# Designing a minibinder against a glutathione peroxidase

How does a small helical protein grip a surface made mostly of loops, where acidic side chains sit among aromatic rings? Carboxylates are costly to take out of water, while rings generally welcome cover. That is the problem posed by this site on glutathione peroxidase from Pseudoalteromonas rubra.

Our target: MSAFYDLTIQDLTGEILPLSSYAGKVVMIVNVASECDYTPQYKQLQKTYDTFKDQGFEVLGVPCNQFWAQEPGDAAQIKSFCEKNYAITFKLTEKVDVNGENQCPLYHFLTNERSPKPGQIDWNFEKFIIDKTGQIVERFAPELDPSDKAIQDKIQAYLA

Our 80-residue starting binder: LFLLLARVDDEDLSDEEIEEILEEIEEYFERRGFPSYTLRRARRAFRAGEVQDPESRRQLRPALRHFLRRIRRLEEEEAQ

Co-folded model of the target and the binder:
């Protein structure tokens, strides 16, 4: 049993999201922002979600304001932005810290020195894949677009 | 490029060194047709003297490091 499934986080509406709800699924976890050069990646995140969701793939977007304050809005503003500009239907969390003293428990799990993929988050849109057993199996750089074959092939492989 | 990454990790970067690094990164991406809002904002604020507060300066170094590492990855990809 992975420690990933012992974690919780609030979703963007303030409801408790137990990460055990992802048991048996492949999850891409991405720290996101609305005012970044990489914000257009939302389009390909949604397209990737639509492509694989019926095979047990999920995307969890994690709003974060730590990289040049590029996510300044509150929950309602973030929700409106994502729906209006990108028609996002995958889950978003509350805005959290991904680095530093107030790092949320999810990102501590993802990045601590005992993680398979350790180290501080580099920028907006860094991506992790959690496999069907709750293990961290991939970490992709912020600038790598979700449409990239390297990412798409890995998602398909972990869903098999 | 490696020398620029080493300079970014140096805690004693001068304003002139920071501006030089920003110009080199921006020129690199402009040549490839990928202008950056973040880089343009950083240079404008720097020229206006608006990065005097500690928070703005703390954000600058990670941004420089990220874009230099992105350049390195692009060059490694092109070499393959």
């Amino acid at each position: 049993m992975s420690a990933f499934y012992d974690l919780t986080i609030q979703d963007l509406t303030g409801e408790i999201l137990p990460l055990s709800s992802y048991a048996g699924k492949v999850v891409m976890i991405v720290n996101v922002a609305s005012e970044c050069d990489y914000t257009p990646q939302y389009k390909q995140l949604q397209k990737t979600y639509d492509t694989f969701k019926d095979q047990g793939f999920e995307v969890l977007g994690v709003p974060c304001n730590q990289f040049w304050a590029q996510e300044p809005g509150d929950a309602a503003q973030i929700k409106s932005f994502c729906e209006k500009n990108y028609a996002i239907t995958f889950k978003l969390t509350e805005k959290v810290d991904v680095n530093g003293e107030n790092q949320c428990p999810l990102y501590h799990f993802l990045t601590n020195e005992r993680s398979p993929k350790p180290g501080q988050i580099d920028w907006n849109f860094e991506k992790f894949i959690i496999d069907k057993t709750g293990q961290i199996v991939e970490r992709f750089a912020p600038e790598l677009d979700p449409s990239d074959k390297a990412i798409q092939d890995k998602i398909q492989a972990y869903l098999a | 490029l490696f020398l620029l990454l080493a300079r970014v990790d140096d805690e004693d970067l001068s304003d002139e060194e920071i501006e030089e690094i920003l110009e080199e990164i921006e020129e690199y991406f402009e040549r490839r047709g990928f202008p950056s809002y973040t880089l343009r904002r950083a240079r404008r604020a720097f020229r206006a003297g608006e990065v005097q507060d500690p928070e703005s300066r703390r954000q600058l170094r990670p941004a420089l490091r990220h874009f230099l590492r992105r350049i390195r990855r692009l060059e490694e990809e092109e070499a393959q």

Every structure and outcome here is a prediction model's view of the interface, not a laboratory measurement. Each trial changes the best binder so far, which we call the working design.

## Trial 1: Ser36→Arg, Leu60→Met, Pro62→Asp and Phe67→Arg

We begin with one loop position and three in helix 4. The starting binder cannot be placed reliably, so their contacts are unknown. The variant's predicted affinity, set against the start, comes out behind. Its placement is also uncertain, leaving no contacts to explain why.

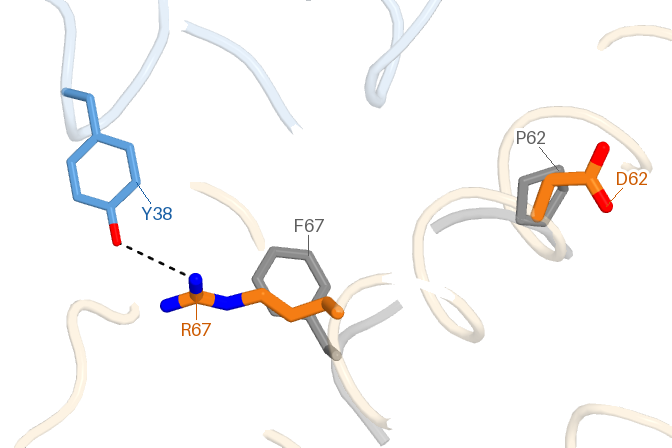
Phe67→Arg and Pro62→Asp near target Tyr38, with the old binder laid onto the new pose, old side chains gray, new ones orange and target residues blue. Each close-up shows one of several predicted models, with close polar atoms joined by dashes; the description keeps to bonds found in a majority of the models.

## Trial 2: Thr38→Asp, Arg40→Ala, Arg57→Lys and Leu60→Met

These positions, in helices 3 and 4, likewise have no known partners. As far as predicted binding goes, the combination is about neutral. The binder still finds no convincing position, and we keep the start.

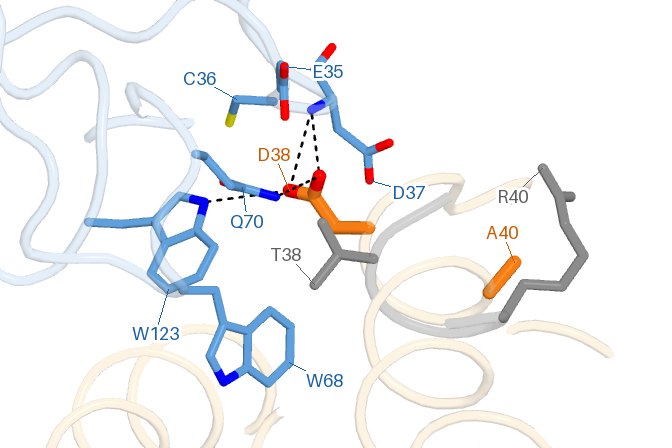
Thr38→Asp and Arg40→Ala with target Glu35, Cys36, Asp37, Trp68, Gln70 and Trp123.

## Trial 3: Thr38→Asp

Now the helix 3 threonine changes alone. Here is the binder carrying Thr38→Asp, which is predicted to outperform the start and becomes our working design.

A defined interface appears. The aspartate rests against target Cys36, Asp37 and Trp123, and hydrogen-bonds to Gln70 and the backbone of Asp37. These bonds probably outweigh repulsion between the neighboring acids. Its companions in trial 2 apparently masked the benefit.

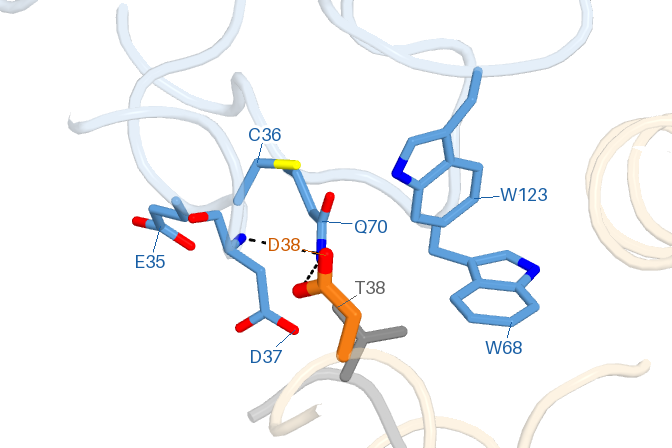
Thr38→Asp with target Glu35, Cys36, Asp37, Trp68, Gln70 and Trp123.

## Trial 4: Glu55→Thr

Binder Glu55, in helix 4, makes no lasting contact with the target. Judged against the working design, Glu55→Thr confers diminished predicted binding. Threonine finds no partner either, and binder Arg70 loses its hydrogen bond to target Tyr38, so the effect may be indirect.

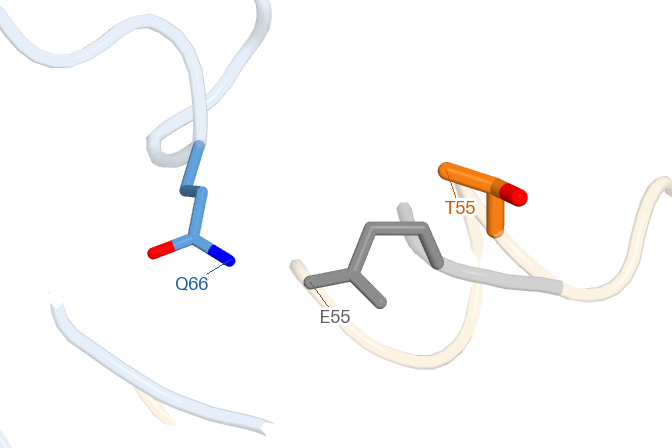
Glu55→Thr with target Gln66.

## Trial 5: Asp38→Asn and Arg41→His

In helix 3, Asp38 bonds to target Asp37 and Gln70, while Arg41 grazes target Glu35, Trp68 and Gln70. By the model's reckoning, this variant is a far weaker binder, and it has no reliable placement. Perhaps a neutral amide cannot match the carboxylate as a hydrogen-bond acceptor, though the histidine may share the blame.

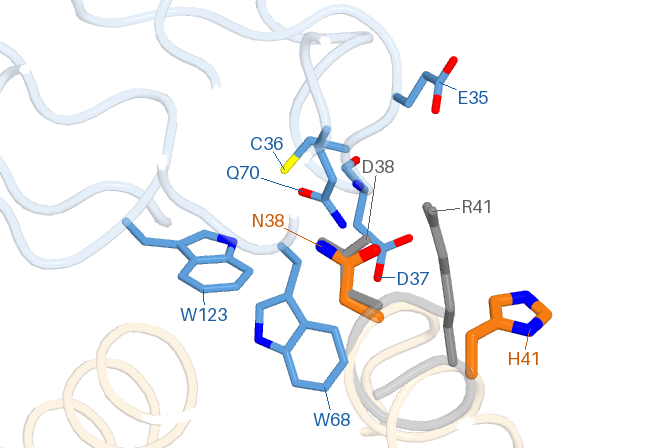
Asp38→Asn and Arg41→His with target Glu35, Cys36, Asp37, Trp68, Gln70 and Trp123.

## Trial 6: Arg41→Glu, Glu55→Leu, Ala63→Gln and Arg69→Tyr

Binder Arg41 touches lightly and Glu55 is free. In helix 4, Ala63 nestles against target Trp68 and Trp123, and Arg69 pairs with target Asp122. The variant's computed affinity comes out far behind, and the defined interface disappears. Glutamine might crowd the rings, or glutamate might repel target Glu35.

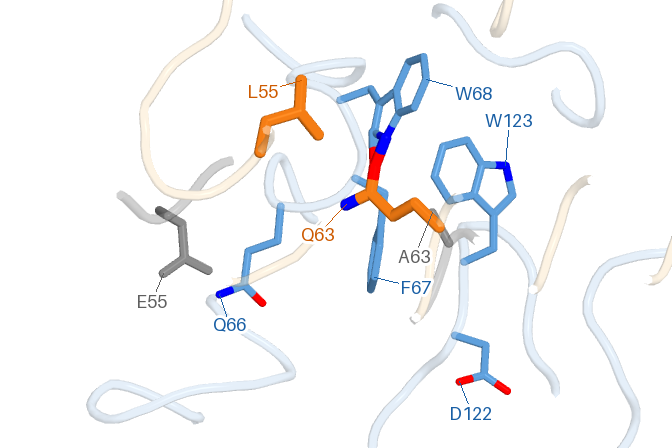
Ala63→Gln and Glu55→Leu with target Gln66, Phe67, Trp68, Asp122 and Trp123.

## Trial 7: Ser36→Gln and Ala42→Asp

The binder's loop residue Ser36 brushes target Asp37, and Ala42 in helix 3 lies against target Trp68. For predicted binding, the pair is highly detrimental. The model can no longer seat the binder, plausibly because a carboxylate would have to shed water against the ring, although that change is not isolated.

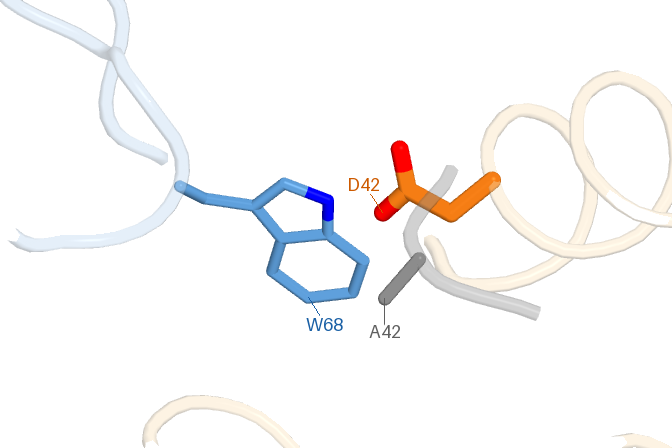
Ala42→Asp with target Trp68.

## Trial 8: Tyr37→Trp and Asp38→Ile

Both helix 3 residues bond to target Asp37 through their backbones, and binder Asp38 adds its side-chain bonds. Judged against the working design, the pair confers greatly diminished modelled binding, with no dependable pose. Isoleucine's side chain cannot hydrogen-bond, a likely cause, but tryptophan's bulk could also matter.

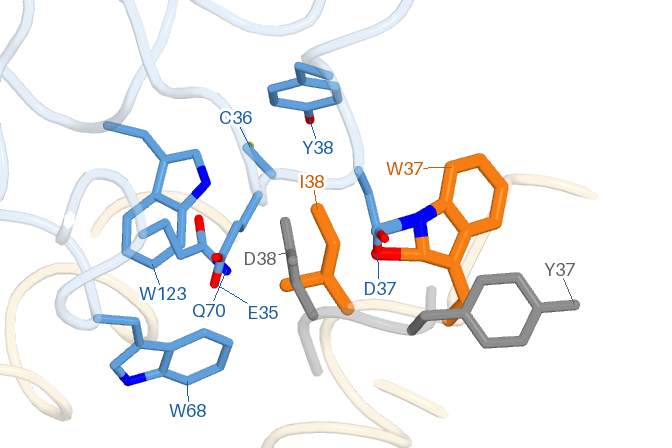
Asp38→Ile and Tyr37→Trp with target residues including Cys36, Asp37, Tyr38 and Gln70.

## Trial 9: Leu60→Lys

Leu60, in helix 4, leans on target Trp68. By the model's reckoning, the lysine variant is a weaker binder. Lysine makes no steady contact, binder Leu22 now meets the ring, and binder Glu55 comes near the like-charged target Asp97. Position 60 seems to suit a nonpolar side chain.

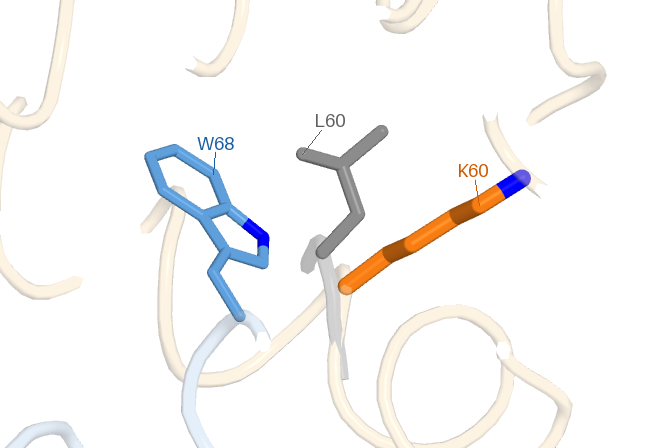
Leu60→Lys with target Trp68.

## Trial 10: Tyr37→Arg and Pro62→Leu

Binder Tyr37 bonds through its backbone to target Asp37, and Pro62 in helix 4 sits against target Asp122. The binder carrying both changes is predicted to outperform the working design by a wide margin, so both go forward.

Arginine keeps the backbone bond, and leucine just skims target Trp123. Elsewhere, binder Arg41 and Gln59 gain hydrogen bonds to the target backbone at Trp68 and Gln66, respectively. Removing proline may steady the helix, and positive charge may suit this acidic surface, but we cannot divide the credit.

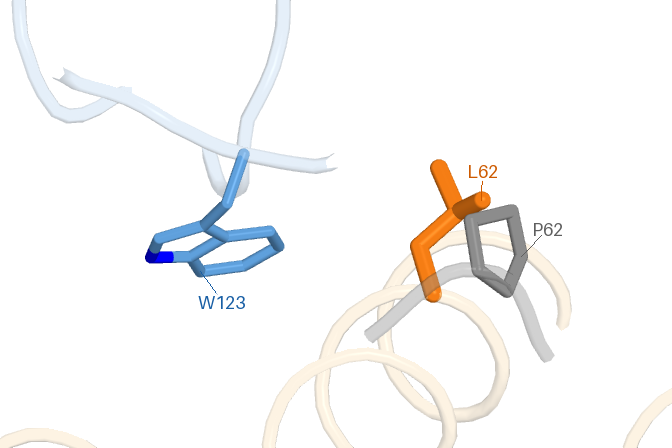
Pro62→Leu with target Trp123, the old binder laid onto the new pose.

## Trial 11: Ile25→Met, Gln59→Arg, Leu60→Met and Ala63→Gly

Ile25, in helix 2, has no target partner. The three helix 4 residues all press on target Trp68, with Gln59 also bonding to that loop's backbone. The variant's predicted affinity comes out behind. Arginine bonds only through its own backbone, and methionine and glycine make glancing contact, suggesting a looser hold around Trp68.

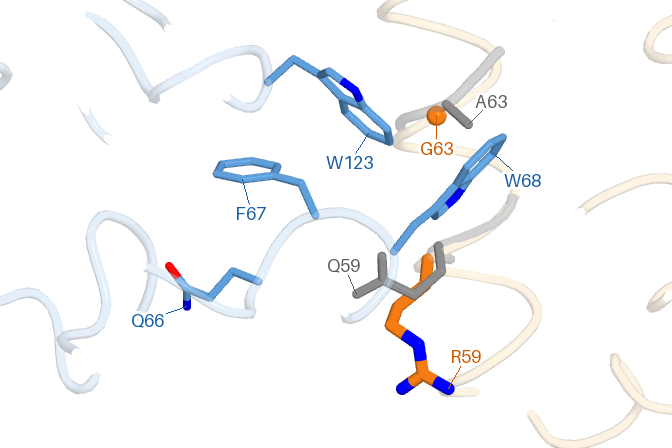
Gln59→Arg and Ala63→Gly with target Gln66, Phe67, Trp68 and Trp123.

## Trial 12: Phe2→Pro, Leu39→Ile, Ala63→Gly and Arg69→Ala

Phe2 in helix 1 has no target partner, and Leu39 in helix 3 brushes target Asp37. Binder Ala63 meets both target tryptophans, and Arg69 forms a salt bridge to target Asp122. As far as predicted binding goes, the set is beneficial, and we keep all four.

The salt bridge goes, and isoleucine and glycine touch only lightly. Meanwhile, binder Pro35 settles against target Asp37, and binder Gln59 and Phe67 gain contacts with target Trp68. A small repositioning may explain the gain, but no single change can claim it.

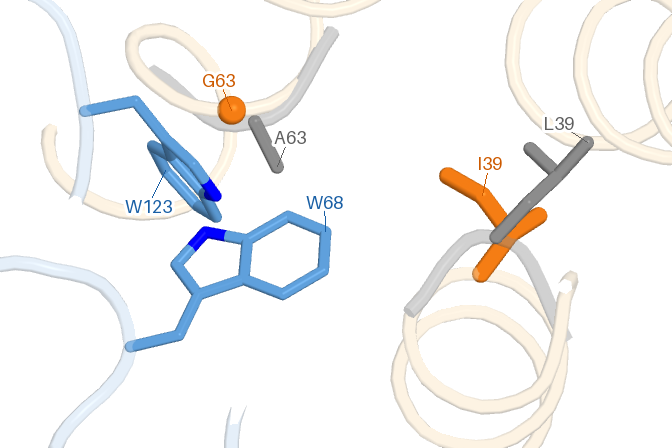
Ala63→Gly and Leu39→Ile with target Trp68 and Trp123.

## Trial 13: Ser56→Ala

Ser56, in helix 4, has no persistent target contact. Judged against the working design, Ser56→Ala confers essentially no change in predicted binding. Alanine is equally uninvolved, which probably explains the tie, and serine stays.

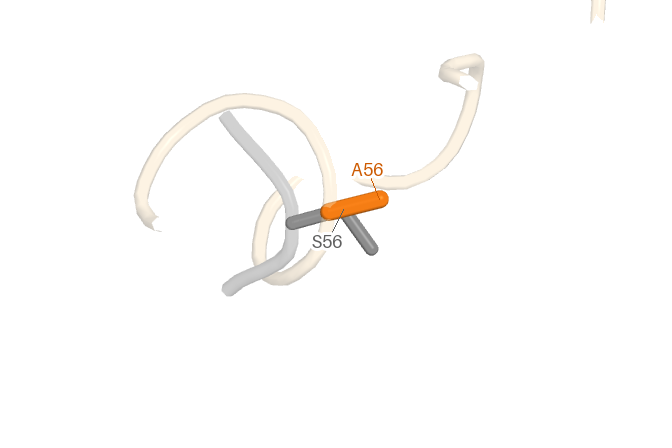
Ser56→Ala, with no target residue close enough to draw.

## Trial 14: Gln59→Arg and Phe67→Gln

In helix 4, Gln59 bonds to the target backbone at Gln66 and Trp68, while binder Phe67 lies against both target tryptophans. By the model's reckoning, this variant is a far weaker binder. Position 59 again loses its side-chain bonds, the new glutamine scarcely reaches target Trp68, and binder Arg70 loses its bond to target Tyr38. Lost bonds and lost aromatic packing may both contribute.

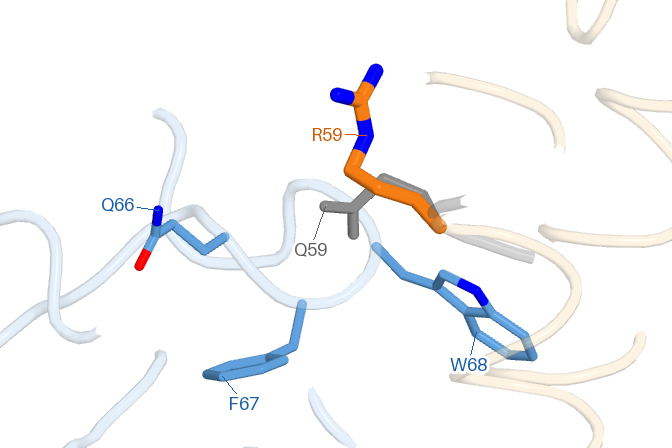
Gln59→Arg with target Gln66, Phe67 and Trp68.

## Trial 15: Pro35→Glu, Asp38→Asn, Ala42→Gly and Gln59→Phe

Binder Pro35 and Asp38 engage target Asp37, while binder Ala42 and Gln59 engage target Trp68. The variant's computed affinity comes out far behind, with no trustworthy placement. Disturbing both footholds together is probably too much.

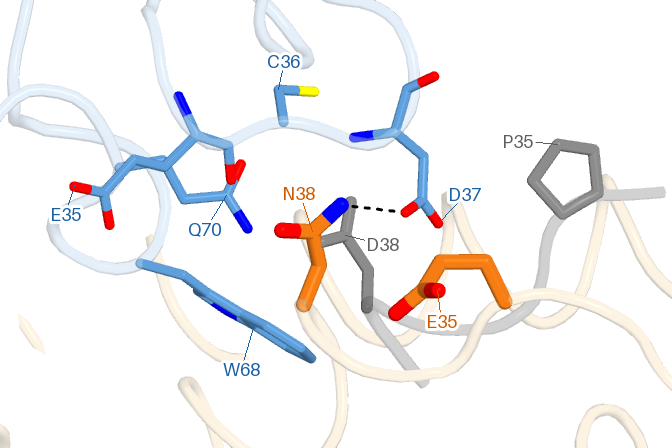
Asp38→Asn and Pro35→Glu with target Glu35, Cys36, Asp37, Trp68 and Gln70.

## Trial 16: Pro35→Arg and Arg37→His

The binder's loop proline rests on target Asp37, to which the backbone of binder Arg37 also bonds. For predicted binding, these changes are detrimental. Histidine preserves the backbone bond, but the new arginine finds no partner, and binder Phe67 leaves target Trp123. Lost packing may be the cost.

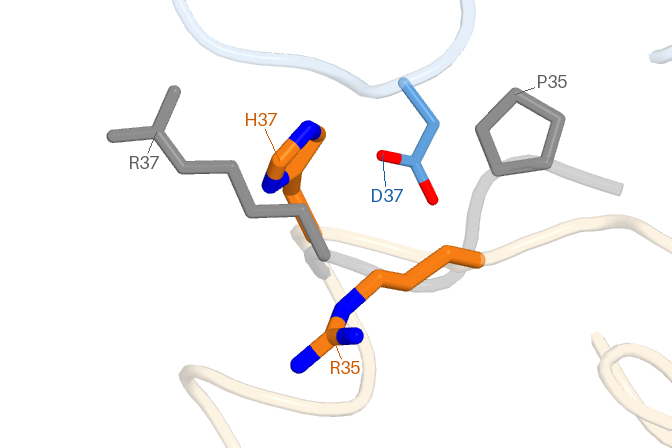
Arg37→His and Pro35→Arg with target Asp37.

## Trial 17: Ala42→Gly and Arg73→Ala

Binder Ala42 sits against target Trp68, and Arg73 in helix 4 forms a salt bridge with target Glu143. The binder carrying both changes is predicted to underperform the working design by far. Glycine hardly reaches the ring and the bridge is gone. Either loss could be responsible, and a new bridge from binder Arg41 to target Glu35 apparently cannot compensate.

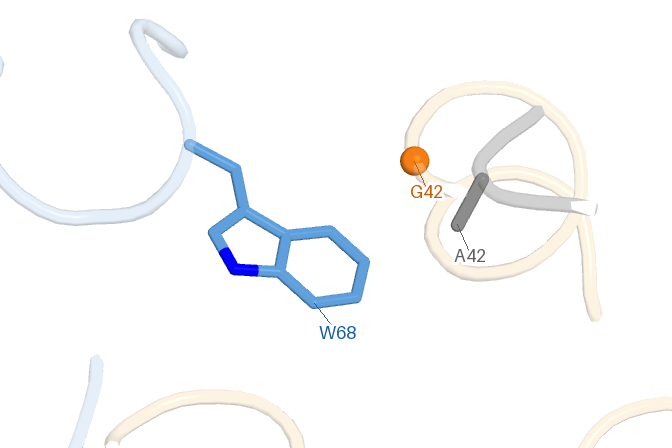
Ala42→Gly with target Trp68.

## What this target wants

The best design comes from trial 12 and is predicted to bind far better than the start, with a confidently modelled interface. It carries Phe2→Pro, Tyr37→Arg, Thr38→Asp, Leu39→Ile, Pro62→Leu, Ala63→Gly and Arg69→Ala.

Its sequence: LPLLLARVDDEDLSDEEIEEILEEIEEYFERRGFPSRDIRRARRAFRAGEVQDPESRRQLRLGLRHFLARIRRLEEEEAQ

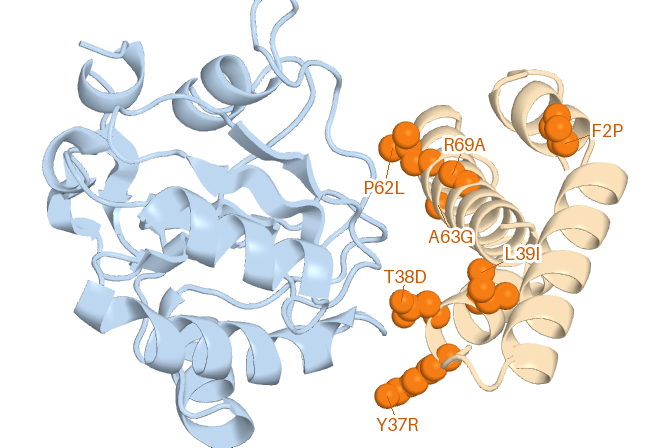
The final complex, with the target pale blue, the binder pale orange and side chains that differ from the start as orange spheres.

The predictions favor aspartate at binder position 38, hydrogen-bonding to target Asp37 and Gln70, the only gain traced to a single change. They also favor Arg37 and Leu62, taken together.

The remaining advice rests largely on contacts and grouped changes. The favored binder gives target Trp68 nonpolar cover from Ala42, Leu60 and Phe67, and offers that loop's backbone the amide of Gln59. Its Pro35 rests on target Asp37, its His66 and Arg70 hydrogen-bond to target Tyr38, and its Arg73 pairs with target Glu143.

The predictions discourage replacing binder Asp38 or Gln59, putting charge at positions 42 and 60, and giving up the ring at 67. On this acidic site, they seem to reward local fit more than positive charge alone.